Interviewer: What surface of the target does the binder cover?

Designer: The target is a DUF1659 domain-containing protein from Phascolarctobacterium. The binder, an 85-residue minibinder, covers a largely nonpolar helix face, a neighbouring strand and the adjoining loops. None of these binders has been made or assayed, so all structures and outcomes are computed.

Interviewer: The target sequence is: MKGAENMTVSKNPTSLKLSMDVENGTNSLGAMQTKSTSVGSVRLDAEAAKCLAVTEAIGELMSHAVVNVYVTEKAELDKAE

The starting binder is: MKKLKEYKIKPPASVIALAKKEGKDPEELVDEFKDSVSDEILNSLVKAMMEVMDLSPEELKEEIEEYLEEALEDFIEELKKLRNN

This is the structural model for those sequences.
Amino acid sequence: MKGAENMTVSKNPTSLKLSMDVENGTNSLGAMQTKSTSVGSVRLDAEAAKCLAVTEAIGELMSHAVVNVYVTEKAELDKAE
Amino acid sequence: MKKLKEYKIKPPASVIALAKKEGKDPEELVDEFKDSVSDEILNSLVKAMMEVMDLSPEELKEEIEEYLEEALEDFIEELKKLRNN
């Protein structure tokens, strides 16, 4: 069968974006603050370890410690034929 | 392999304002920043970005210049703290 058994949903990644949080001073209470920084679009086949290498190099250039690193995926959902 | 001198760094408004307050040419502050940045760190950034970023060589250069401008602002803010406090 049948149409219902052939109805599948596919997930098609369309973009990956790299971002990070860096140290950005302290607030008036003495707590460390972070700044969210967009790095840019990366290739869909980019390895996570190499994405981390980019963020480490940026952190060294700006002399700010990298706190968190994120990859955000945008993907289309389609009914496959 | 590019040296830091080959990148164009546009002094942002904060750098221009500080230069004016101190009676300096903004390019003098940019030169101080360039002396503080290692070519090795810059080259590591360029190589890493070439491996993963979805950018043409021209787009990559522009992105690097934007990061250098942000780093310049951070450098100037640190200088202001040292001189005013």

How do they meet?

Designer: Binder helix 3 lays I41, L45, A48 and M49 along the target helix, from L61 back to A53. Binder V52 and D54 make backbone hydrogen bonds with target R43 and S41, while helix 4 reaches target V39, I58 and L61. Each round alters the best binder so far, called the reference.

Interviewer: What does D74E, in binder helix 4, do?

Designer: It leaves predicted binding about the same. Aspartate only grazes target M62 and H64, while the longer glutamate hydrogen bonds to H64. That exposed bond apparently adds little, and the start remains the reference.

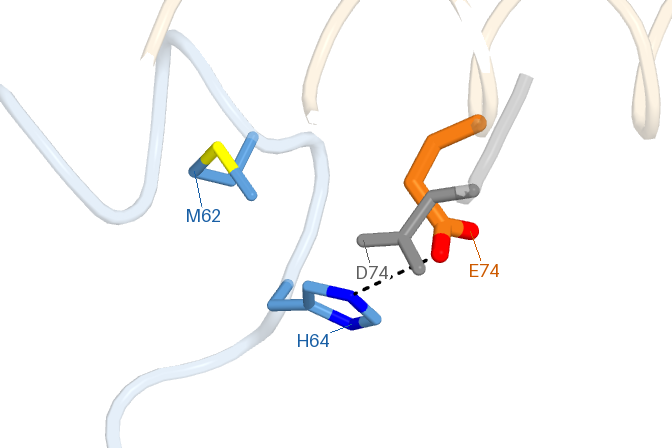
D74E beside target M62 and H64, with the old side chain gray, the new one orange and target residues blue. Here and below, any dashes link polar atoms that lie close in one sampled model; the discussion ignores those that don't recur across predictions.

Interviewer: And E51D, D54Y, L68Y and A71E together?

Designer: They are predicted to impair binding severely and are dropped. No reliable pose emerges, so the new contacts are unknown. Originally, binder E51 and D54 bond through the backbone to target R43 and S41, and L68 rests on target L61. Any of the four could be responsible.

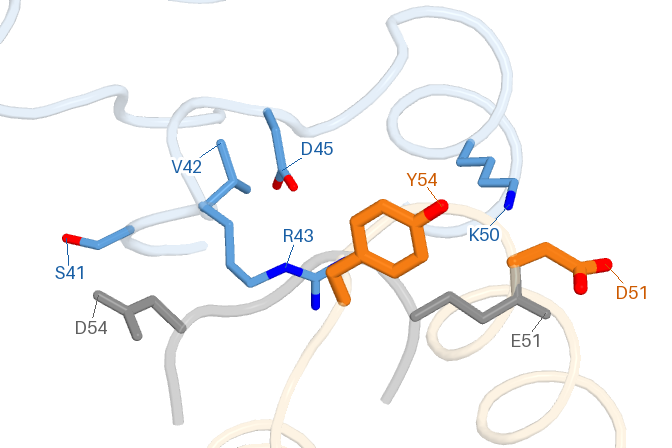
D54Y and E51D, laid onto the earlier design's pose, near target S41, V42, R43 and K50.

Interviewer: What about L82R, late in helix 4?

Designer: The score is essentially level. Neither leucine nor arginine keeps contact with the target, so the added charge has no evident partner. L82 stays.

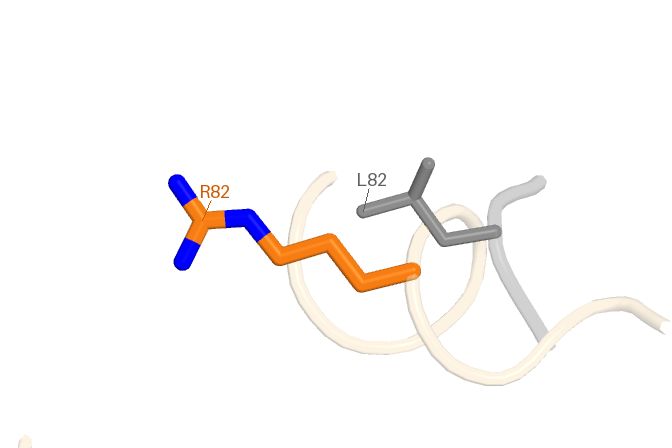
L82R, with no target residue close enough to draw.

Interviewer: How do A48M, E63D, L68I and A71E fare?

Designer: The set is inferior by the score and is discarded. Binder A48 fits against target A53 and V54, whereas methionine keeps only A53. Branched I68 loses leucine's contact with target L61, E71 brings a charge against target M62, and D63 just skims target V39. Poorer nonpolar packing is a plausible cause, though no substitution is isolated.

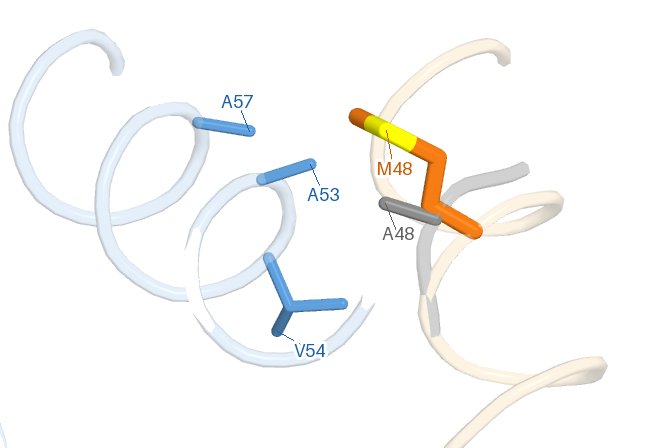
A48M with target A53, V54 and A57.

Interviewer: And M53F, in the loop after helix 3?

Designer: Predicted binding hardly moves. The ring covers target V39, G40 and V42 as methionine does, and adds S41, but binder E51 and D54 lose their backbone hydrogen bonds. Gains and losses may cancel, and methionine is retained.

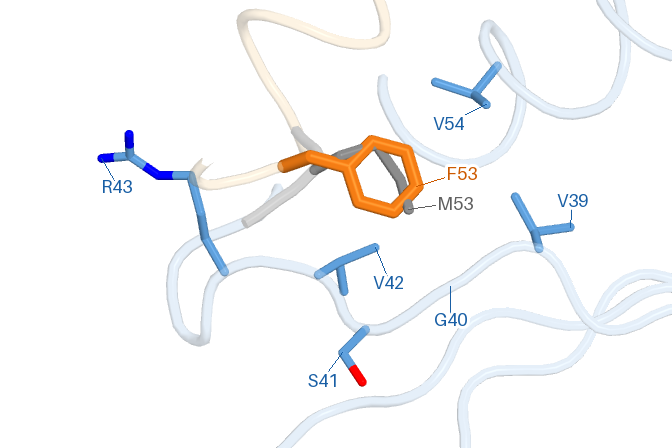
M53F along target V39, G40, S41 and V42.

Interviewer: What comes of S44V, A48S, M49Y and M53Q?

Designer: Together they are predicted to diminish binding, so none is kept. Binder Y49 and Q53 gain hydrogen bonds to the backbone of target V39 and S41, but methionine's packing over the strand disappears. S48 loses target A53, and V44, like serine, only brushes target A57. The new polar bonds seem not to repay the lost nonpolar cover.

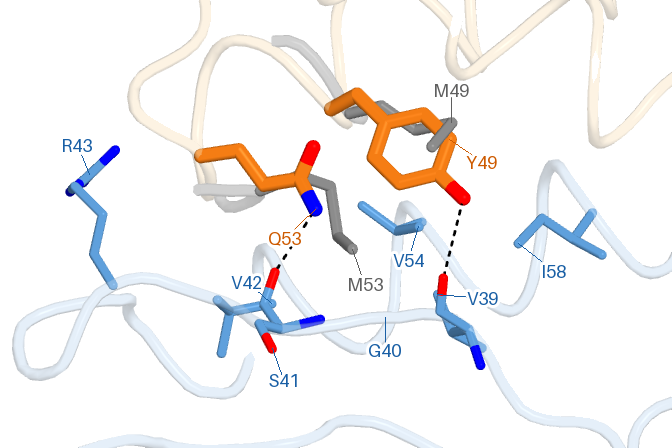
M53Q and M49Y near target V39, S41, V42 and V54.

Interviewer: How about Y67K, in helix 4?

Designer: This is predicted to improve binding and becomes the reference. Tyrosine packs against target I58 and hydrogen bonds to the backbone of target V39; lysine keeps only the packing. Its flexible hydrocarbon stem may fit more easily than a ring, but the contacts alone do not explain the gain.

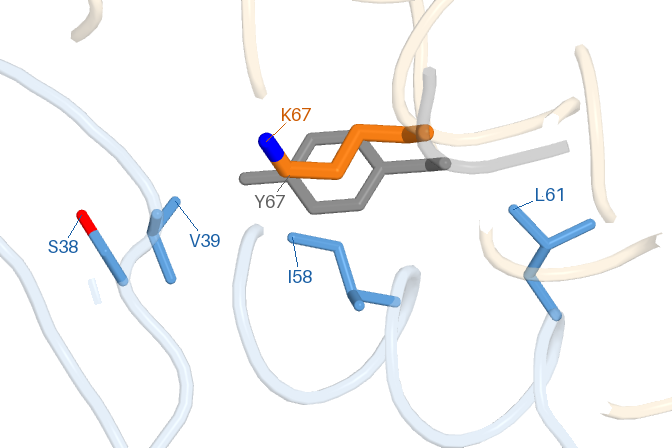
Y67K near target S38, V39, I58 and L61.

Interviewer: And E78R, farther along that helix?

Designer: It scores about even with the reference. Glutamate lightly touches target H64, while arginine hydrogen bonds to the backbone of target M62. This loop seems to tolerate either charge here, and E78 stays.

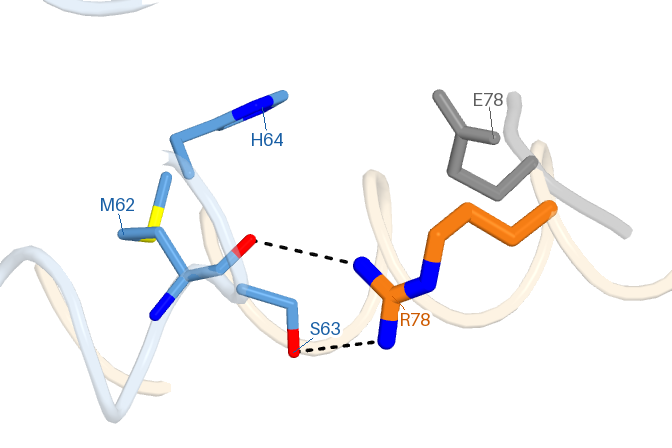
E78R beside target M62, S63 and H64.

Interviewer: What does I41Q do in helix 3?

Designer: It is predicted to boost binding and joins K67 in the reference. Isoleucine presses on target E60 and L61, whereas glutamine only grazes them, so more contact is not the explanation. An amide may suit a partly exposed position beside a glutamate better than a hydrocarbon does.

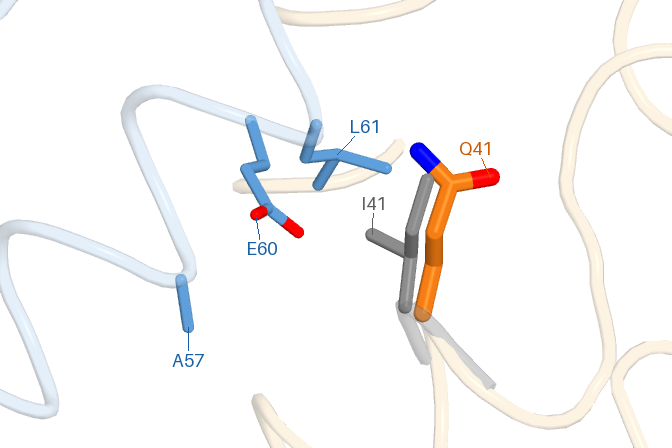
I41Q with target A57, E60 and L61.

Interviewer: What follows from M49F, D54Y, L68V and D74F?

Designer: That variant is inferior by the score and is set aside. Binder F74 trades a hydrogen bond to target H64 for broad packing on V22, K35, M62 and H64, and F49 still meets target V54. However, Y54 loses the backbone bond to target S41 and touches only R43, while the shorter V68 scarcely reaches target L61. Those losses may outweigh the new aromatic contacts.

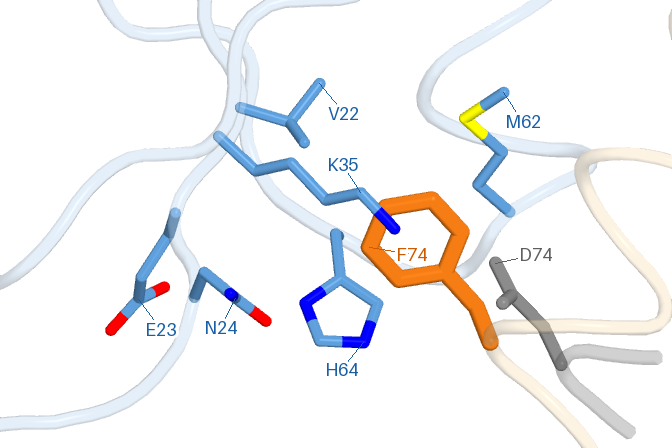
D74F among target V22, K35, M62 and H64.

Interviewer: And E73D, in helix 4?

Designer: There is no appreciable predicted change. Both acids lack a lasting target contact, so the shortening probably goes unnoticed at the interface. The reference stands.

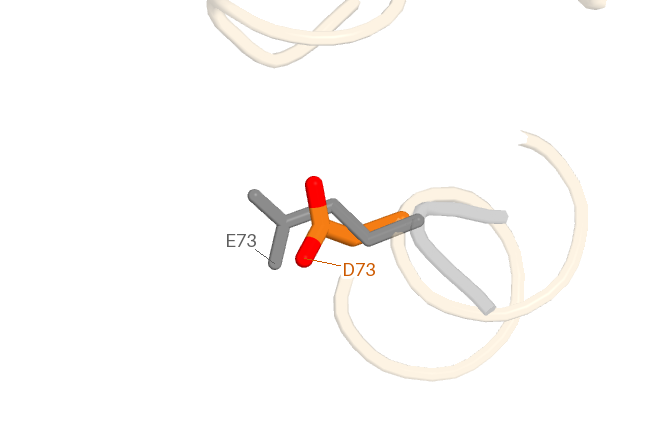
E73D, with no target residue within drawing range.

Interviewer: What about E6K, I16E, K34M and V37I?

Designer: They are predicted to impair binding and are left behind. The first three lie off the interface, and binder I37 meets target L61 just as valine does. Elsewhere, binder A48 loses target A53 and binder M53 loses target V42. The cause is unclear, though a charge replacing isoleucine in helix 1 could unsettle the binder's own fold.

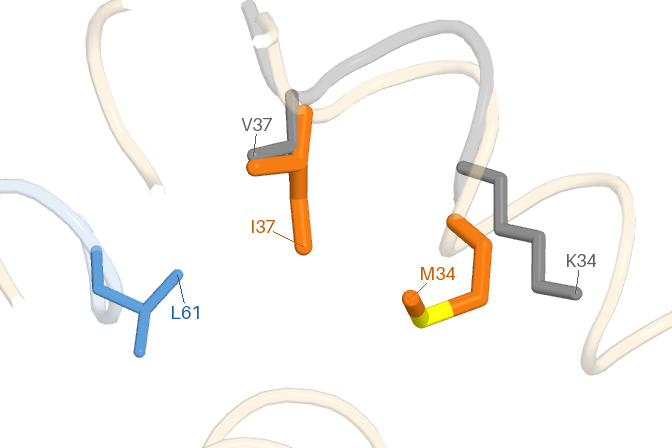
V37I and K34M, shown with target L61.

Interviewer: How do Q41M, M49L, V52L and A71V turn out?

Designer: They are far inferior by the score, so the reference holds. Binder M41 packs on target E60 and L61, L52 adds target V42, C51 and V54, and V71 adds target M62. Yet L49 nearly loses target V54, and binder E51 and D54 lose their backbone bonds. The extra bulk may shift helix 3 out of its seat, despite touching more of the target.

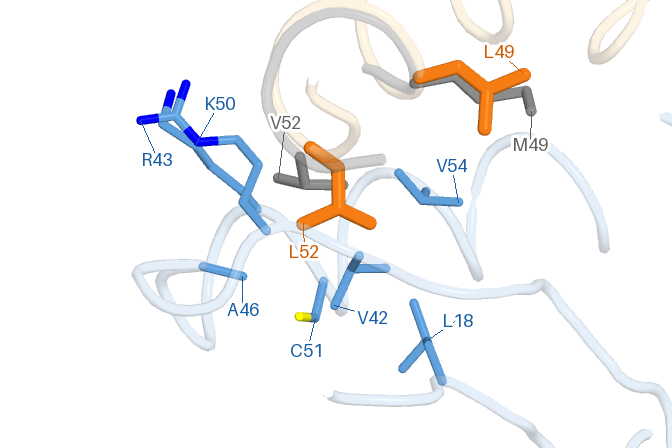
V52L and M49L near target V42, R43, A46, K50, C51 and V54.

Interviewer: And V37T, D54S, K67E and E70M?

Designer: The group is predicted to diminish binding sharply and is rejected. It yields no trustworthy pose, so any explanation is tentative. In the reference, these binder positions meet target L61, S41 to R43, I58 and M62, respectively. Making position 37 polar or reversing the charge at 67 could be costly, but the effects cannot be separated.

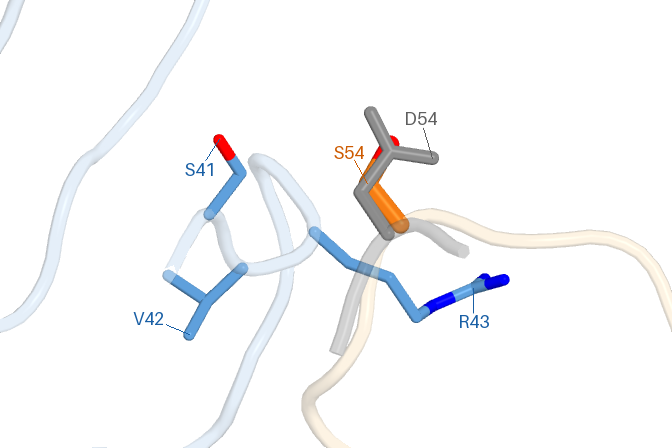
D54S beside target S41, V42 and R43.

Interviewer: What does M50W, in helix 3, bring?

Designer: Predicted binding is much as before. Methionine and tryptophan both merely skim target R43, so the large ring appears to find nothing to fill. Binder M50 remains.

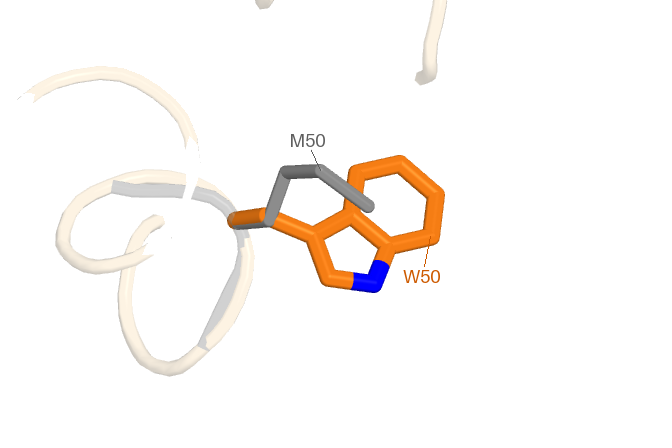
M50W, with no target residue near enough to be shown.

Interviewer: How about E40N, M53E, K67E and D74E?

Designer: This combination is predicted to impair binding greatly and is not kept. Binder E53 gives up the packing on target V39, G40 and V42, E67 loosens from target I58, and binder D54 loses its bond to target S41. E74 gains a salt bridge with target K35, while position 40 stays out of contact. Since D74E alone is neutral on the starting binder, the acids at 53 and 67 are likelier causes: carboxylates are costly to bury against nonpolar groups.

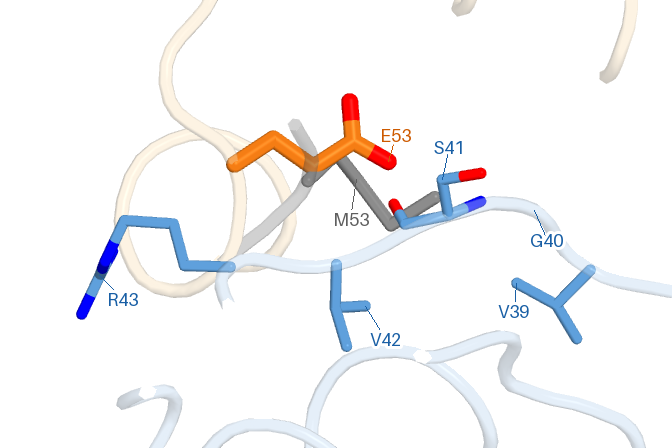
M53E near target V39, G40, S41, V42 and R43.

Interviewer: And L45K, M49L, E63D and D74N?

Designer: By the score they are markedly inferior, and the reference is unchanged. Binder K45 keeps target A57, reaches L61 and forms a salt bridge with E60. But L49 moves from target V54 to I58, and binder V37 and A48 lose their hold on the target helix. N74 bonds to the backbone of target M62 instead of H64, and D63 loses a faint touch on target V39. The salt bridge apparently cannot offset a disturbed helix interface.

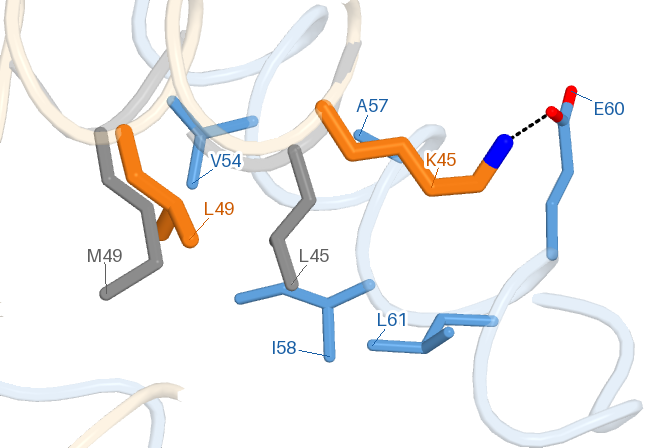
L45K and M49L along target V54, A57, I58, E60 and L61.

Interviewer: What happens with V30A, S44N, E70M and E77D?

Designer: The set is superior by the score and becomes the reference. Binder M70 packs on target T37, where glutamate leans on target M62. A30 stays off the interface, while N44 and D77 only brush target A57 and H64. Binder E51 gains a salt bridge with target K50, although D54 loses its bond to target S41. Methionine may suit the strand, but E70M also appears in a much poorer variant, and nothing isolates its contribution.

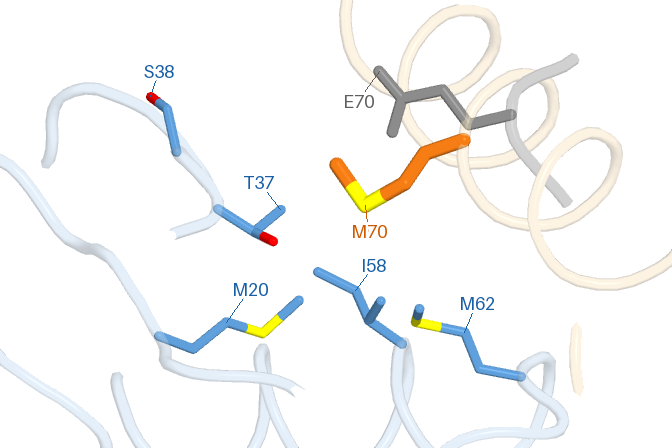
E70M near target M20, T37, S38, I58 and M62.

Interviewer: Which design is best overall?

Designer: That one, carrying V30A, I41Q, S44N, Y67K, E70M and E77D. It is far superior to the start by the score, and its interface is modelled with confidence.

Its sequence is: MKKLKEYKIKPPASVIALAKKEGKDPEELADEFKDSVSDEQLNNLVKAMMEVMDLSPEELKEEIEEKLEMALEDFIDELKKLRNN

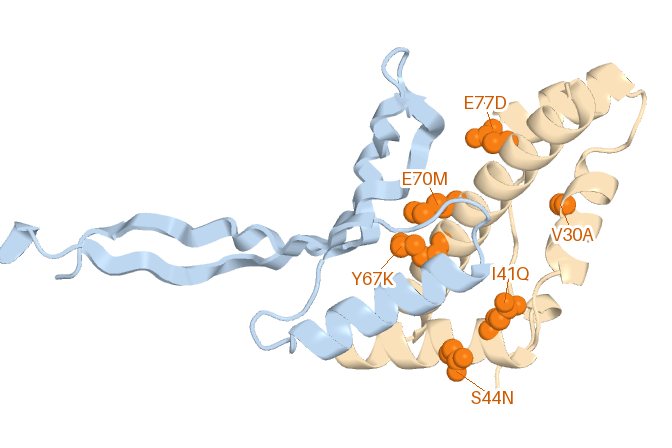
The whole final complex, target pale blue and binder pale orange, with side chains that differ from the start as orange spheres.

Interviewer: So what does this target want from a binder?

Designer: The predictions favor a nonpolar face along the target helix: binder V37 and A71 at target L61, L45 at A57, a small A48 at A53 and V54, and M49 at V54. Binder V52 packs among target V42, A46, K50 and C51 while bonding to the R43 backbone. Binder position 53 suits methionine or phenylalanine over the strand.

The best individually supported choices are binder Q41 and K67, long side chains with polar tips. In the final model they pack on target L61 and I58 and hydrogen bond to the backbone of target E60 and V39, respectively. Binder M70 covers target T37, and polar D74 and K81 bond to target H64.

The cautions come from combined substitutions and are less certain. The predictions favor avoiding acids at binder 53 and 67, a charge at 45, replacement of L68 and added bulk at 48 and 52. An extra hydrogen bond or salt bridge does not seem worth disturbing the nonpolar fit.